Mutating a nanobody against a Chlamydiota anti-sigma factor antagonist

The target was an anti-sigma factor antagonist from Chlamydiota, possibly a single domain of it: MELREEKSGKAVIFFLKGRLDSTSSPEVEKRILEVIGEAIKHILLDFSALDYISSAGIRILVHCHKELEKKGGEIFLVSVPKPIENVLYITGFLPYFKIFEGKTQALEALSS

The starting nanobody, numbered sequentially along its chain, was: EVQLVESGGGLVQAGGSLRLSCVASGITDDDDIMAWYRQPPGNERDWVATILDEVTNYADSVKGRFTVSRDNAKNTLYLQMNSLEPEDTATYYCWDFENEIWGQGTLVTVSS

Backbone model:
Amino acid sequence: MELREEKSGKAVIFFLKGRLDSTSSPEVEKRILEVIGEAIKHILLDFSALDYISSAGIRILVHCHKELEKKGGEIFLVSVPKPIENVLYITGFLPYFKIFEGKTQALEALSS
Amino acid sequence: EVQLVESGGGLVQAGGSLRLSCVASGITDDDDIMAWYRQPPGNERDWVATILDEVTNYADSVKGRFTVSRDNAKNTLYLQMNSLEPEDTATYYCWDFENEIWGQGTLVTVSS
């Protein structure tokens, strides 16, 4: 798992590469929660290079989403590959997240 | 080997309540996603509710009437169904994401 972050205006974008599973999820969760603790309210998760997501991966996304909501913020998922989208769908978590085709669309939604 | 066994189905009048149970045998992961699906007679299986840790999500048709919960000490998933309608008539299935297994189903019949 490779995790890169980038600041874009009032948002932080995380780029996930590889597998979001029980091994990688704790570090990813820690980094996202640290950004939430720095009063960032808008987080984009770019899934374009994400190959796999497990129950542990979905759990940390849900947890981070709930923590950000408590602070009036929101997590957007960006560029979700079809296999990953299907996992979110069959687990019933697809409607839980706002999903955008690319970061441009997601950033525009924040400006609205 | 993990197995899922549903119980608690039966015949109930409209407006009534039922509580379904799904007991998992074998070694399960407490972090796992579990869900309830239902298959109305002659129709496809439809997603009903999902639980991951304390987070729950519901199909629009059952929101406010059904509650999913889990007792990890008993390896048991529950579905509390209130204000039942004839359209809730179906075979209800328990599903485990990580193990990709279904239970045998329990029939719920709601009479008008």

All structures and binding effects here came from computation rather than measurement.

The first trial put leucine in place of the binder's Ile33 (CDR1), isoleucine in place of Val55 (CDR2) and aspartate in place of Glu98 (CDR3). It scored above the start and became the working design. Leu33 gained a backbone hydrogen bond to the target's Ser55, and the larger Ile55 reached the target's Phe93 as well as Val62. Asp98 kept glutamate's hydrogen bonds to Ser55. Any of the three could have supplied the gain.

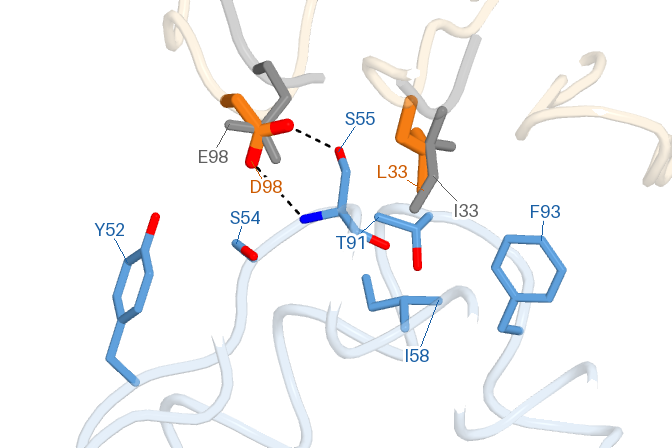
Leucine at 33 and aspartate at 98 near the target's Ser55, Thr91 and Phe93, with old side chains gray, new ones orange and the target blue. Each close-up shows one of several predicted models, with close polar atoms joined by dashes; some don't hold up in repeat predictions, and the text doesn't count them.

Serine in place of Thr50 and proline in place of Leu52, both in CDR2, scored far below the working design. Thr50 had hydrogen-bonded to the backbone of the target's Thr91, while Leu52 had rested against Ser55, Ile58, Arg59 and Phe93. The variant could not be placed reliably, so its contacts offered no explanation.

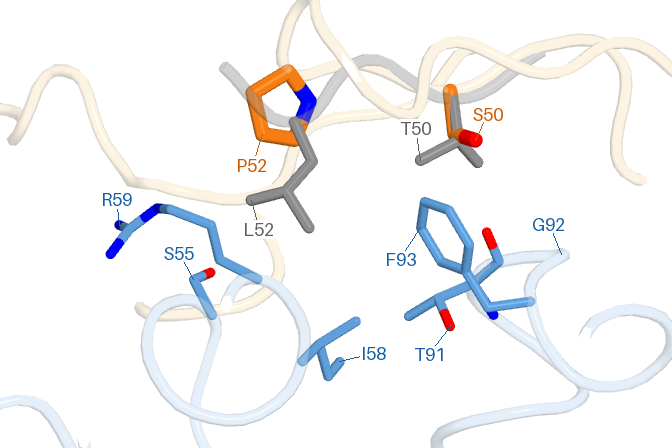
Proline at 52 and serine at 50, overlaid on the earlier pose near the target's Ile58, Thr91 and Phe93.

Asparagine in place of Leu52, with tyrosines in place of Phe97 and Asp98, gave a large predicted loss. Asn52 traded leucine's packing for a hydrogen bond to the target's Ser55. Tyr97 shifted toward the target's Tyr52 and Ile53, and Tyr98 lost aspartate's bonds to Ser55. The binder's Asp31 also lost its salt bridge to Arg59.

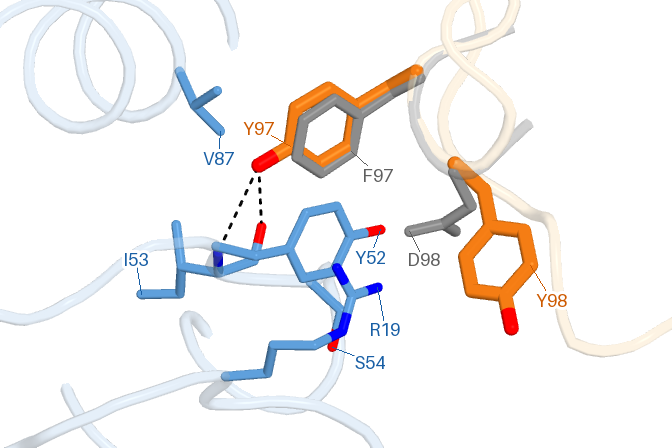
Tyrosines at 97 and 98 near the target's Arg19, Tyr52 and Ile53, with the old binder overlaid on the new pose.

The next trial, asparagine in place of Asp31 and proline in place of Leu52, was computed to be strongly unfavorable. Neutral Asn31 still touched the target's Arg59 but could not form a salt bridge, and Pro52 kept only Arg59 of leucine's partners. A new salt bridge from the binder's Glu54 to Arg59 evidently did not compensate.

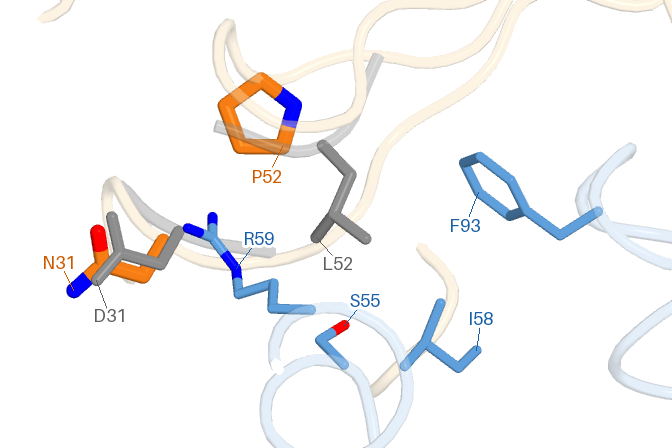
Proline at 52 and asparagine at 31 with the target's Ser55, Ile58, Arg59 and Phe93.

Lysine in place of Thr50 and serine in place of Asp98 were predicted to bind much more weakly. Both original residues had hydrogen-bonded to the target's backbone, at Thr91 and Ser55 respectively. No dependable pose emerged to show what replaced those bonds.

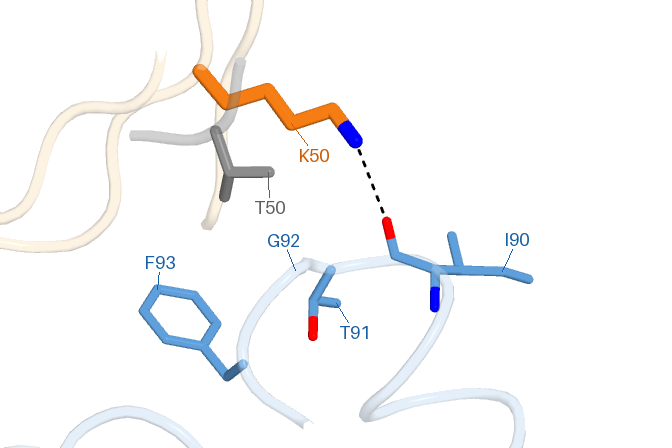
Lysine at 50 with the target's Thr91, Gly92 and Phe93.

Isoleucine in place of Thr28 and leucine in place of Phe97 brought a predicted gain, and both were kept. Position 28, in CDR1, had no lasting contact either way. Phe97 had spread across the target's Ser54, Ser55, Ile58, Val87 and Thr91, whereas Leu97 packed only on Val87. The framework's Trp47 gained contact with Thr91, so perhaps the smaller side chain let the binder settle differently.

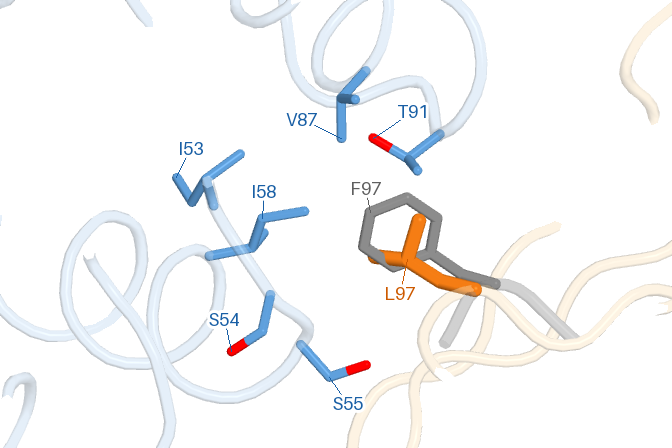
Leucine at 97 among the target's Ser55, Ile58, Val87 and Thr91.

Asparagine in place of Leu97, alone, scored far below the new working design. It only grazed the target's Val87 and nearby residues, and the binder's Trp47 and Trp95 both lost their packing on Thr91. Asparagine is close to leucine in size, which suggested that its polar amide suited this largely nonpolar spot poorly.

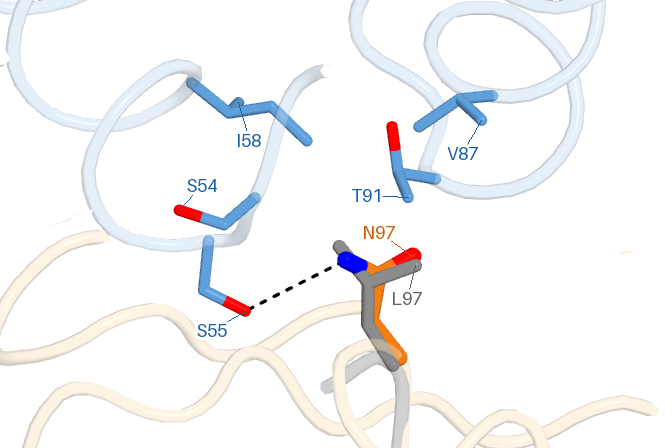
Asparagine at 97 near the target's Ile58, Val87 and Thr91.

Tryptophan in place of Asn57, in CDR2, was expected to hurt. Asparagine had hydrogen-bonded to the backbone of the target's Gly92 and packed on Phe93 and Tyr96. Tryptophan bonded to Thr91's backbone instead and lost Tyr96, while the binder's Ile55 lost Phe93. The bulky ring apparently fitted less well than the small amide.

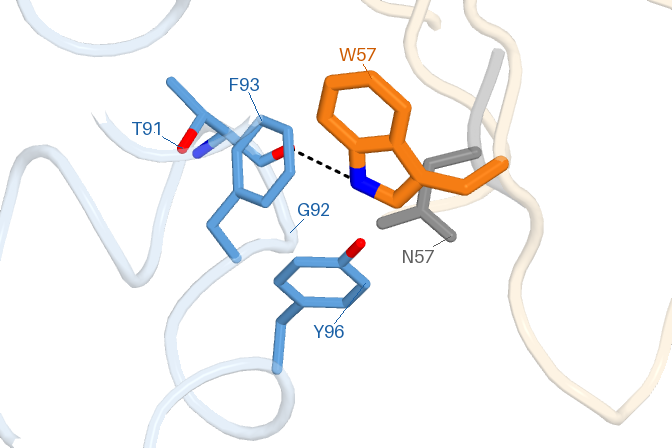
Tryptophan at 57 beside the target's Thr91, Gly92, Phe93 and Tyr96.

Tyrosines in place of Asp53 and Trp95 produced a large predicted loss. Asp53 had formed a salt bridge with the target's Arg59, and Trp95 had covered Ile90 and Thr91. Neither tyrosine held a stable contact, so a charge pair and a broad packing surface disappeared together.

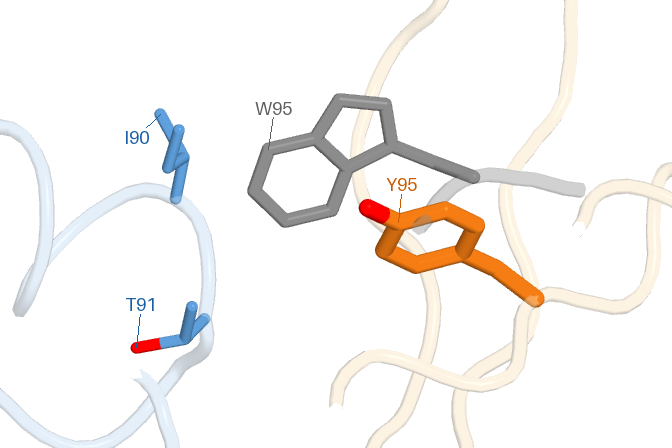
Tyrosine at 95 with the target's Ile90 and Thr91.

Glutamine in place of Thr50, valine in place of Thr56 and methionine in place of Asn57 scored far below the working design. Position 56 had little contact to lose. Gln50 and Met57 still packed on the target's Phe93, but the hydrogen bonds to the Thr91 and Gly92 backbone were gone. Packing alone seemed a poor substitute.

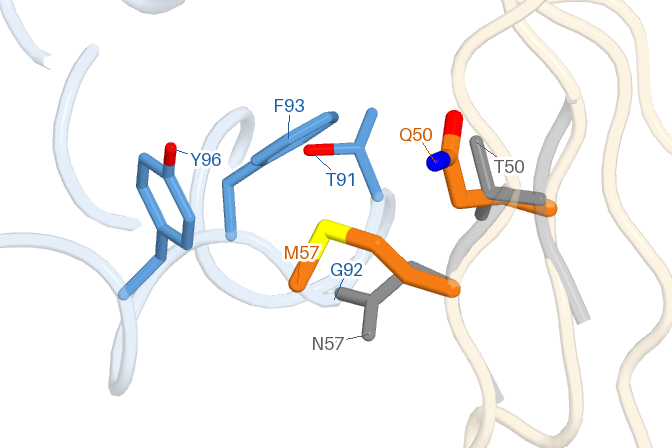
Methionine at 57 and glutamine at 50 along the target's Thr91, Gly92, Phe93 and Tyr96.

Glutamine in place of Asp31, glutamate in place of Thr50 and valine in place of Asn57 were computed to be highly unfavorable. Position 31 by now only brushed the target, with either residue. Glu50 packed on the target's Thr91 and Val57 on Phe93, again without the bonds to the backbone. Valine's side chain cannot form such bonds, and glutamate has no hydrogen to offer a backbone carbonyl.

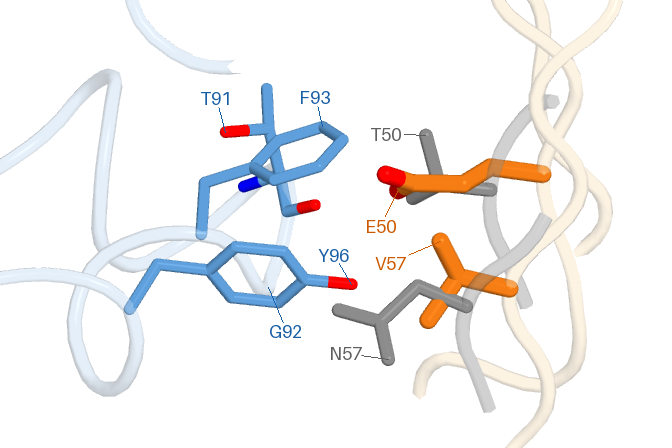
Glutamate at 50 and valine at 57 near the target's Thr91, Gly92 and Phe93.

Valine in place of Leu52 was predicted to bind more tightly and joined the working design. It gave up the target's Ile58 but kept Ser55, Arg59 and Phe93, and the neighboring binder residue Asp53 now packed on Arg59. A shorter nonpolar side chain may have allowed a closer fit while preserving packing that proline and asparagine had not.

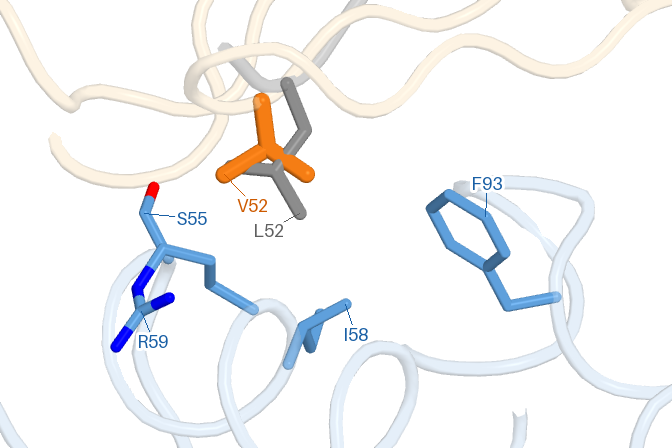
Valine at 52 among the target's Ser55, Ile58, Arg59 and Phe93.

Tyrosine in place of Asn57 gave a predicted loss. It packed on the target's Gly92, Phe93 and Tyr96 but lacked asparagine's hydrogen bonds to Gly92 and, in this working design, Tyr96. The binder's Val52 and Ile55 also lost Phe93. As with tryptophan, a ring here seemed to disturb its neighbors.

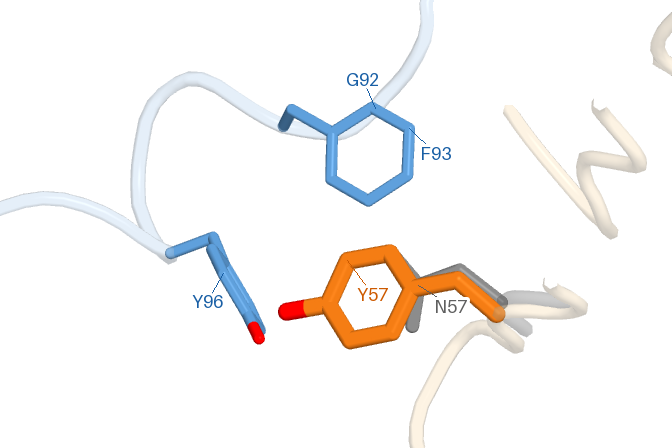
Tyrosine at 57 against the target's Gly92, Phe93 and Tyr96.

Phenylalanine in place of Thr50 was expected to hurt badly. The ring touched the target's Phe93 but lost the hydrogen bond to Thr91. The binder's Val52 and Ile55 came off Phe93, and Asn57 lost its bond to Gly92. Threonine probably offered both a useful hydroxyl and a shape that let the rest of CDR2 sit properly.

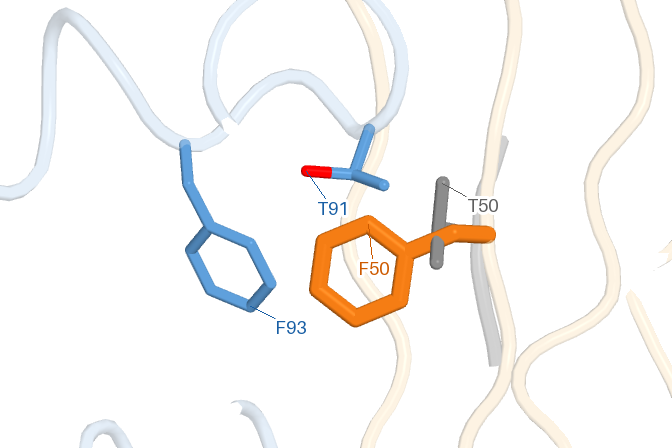
Phenylalanine at 50 beside the target's Thr91 and Phe93.

Phenylalanine in place of Leu33, with glutamates in place of Asp53 and Leu97, scored far below the working design. The mutations added bulk where Leu33 had met the target's Ser55, Ile58 and Thr91, lengthened the acid beside Arg59, and put a charge where leucine had met Val87. The predicted pose was too uncertain to say which mattered.

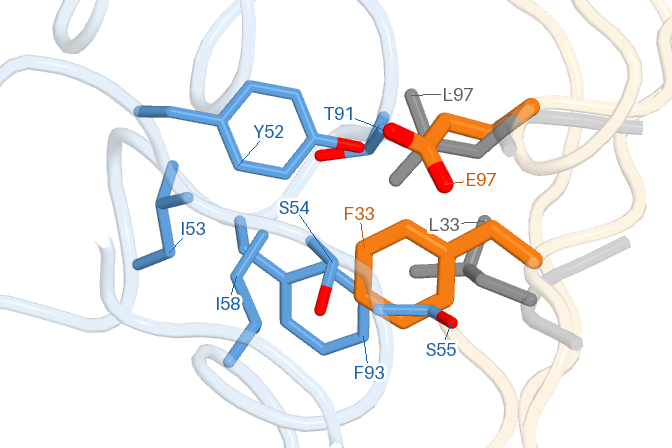
Phenylalanine at 33 and glutamate at 97 with the target's Ser55, Ile58, Thr91 and Phe93.

Aspartate in place of Ile28 scored about level with the working design, so isoleucine stayed. Neither residue made lasting contact with the target. This indifference hinted that the earlier paired gain owed more to Leu97 than to Ile28.

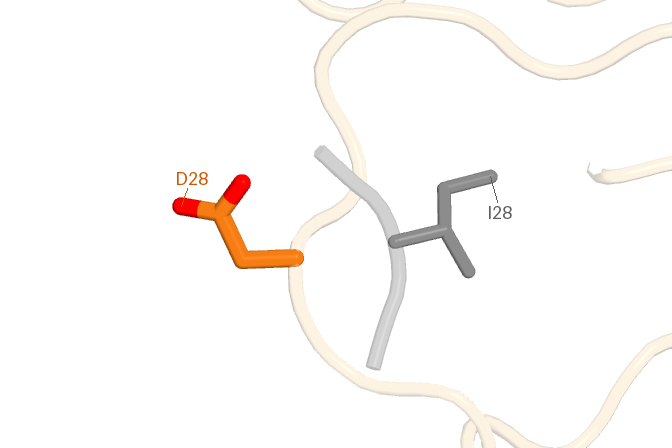
Aspartate at 28, with no target residue close enough to draw.

The best design carried Ile28, Leu33, Val52, Ile55, Leu97 and Asp98. It scored far above the start, with a confidently predicted interface: EVQLVESGGGLVQAGGSLRLSCVASGIIDDDDLMAWYRQPPGNERDWVATIVDEITNYADSVKGRFTVSRDNAKNTLYLQMNSLEPEDTATYYCWDLDNEIWGQGTLVTVSS

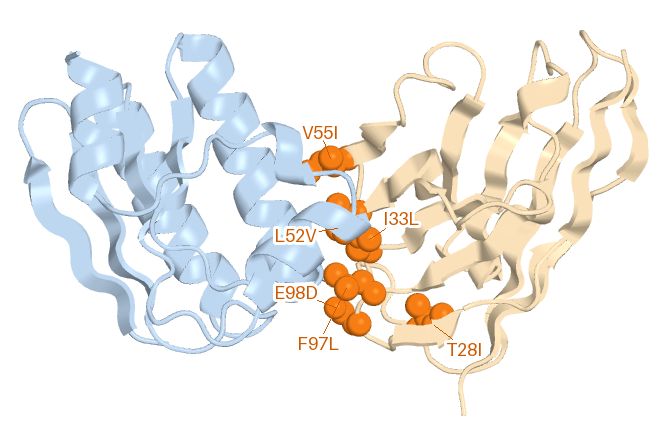
The final complex, with the target pale blue, the binder pale orange and mutated side chains as orange spheres.

For this target, the predictions favored small polar side chains that hydrogen-bond to its backbone: the binder's Thr50 to Thr91, Asn57 to Gly92, and Asp98 to Ser55. Around these, they favored modest aliphatic residues: Leu33 against Ser55, Ile58 and Thr91, Val52 and Ile55 against Phe93, and Leu97 against Val87. The binder's Tyr37, Trp47 and Trp95 held the target's Ile90 to Gly92 stretch, and Asp53 lay against Arg59, though none of these four was mutated alone.

The clearest things to avoid were the aromatic rings tried at binder positions 50 and 57 and a polar amide at 97. Proline or asparagine at 52, and tyrosine or serine at 98, appeared only in poorly scoring combinations, so the case against them was less direct.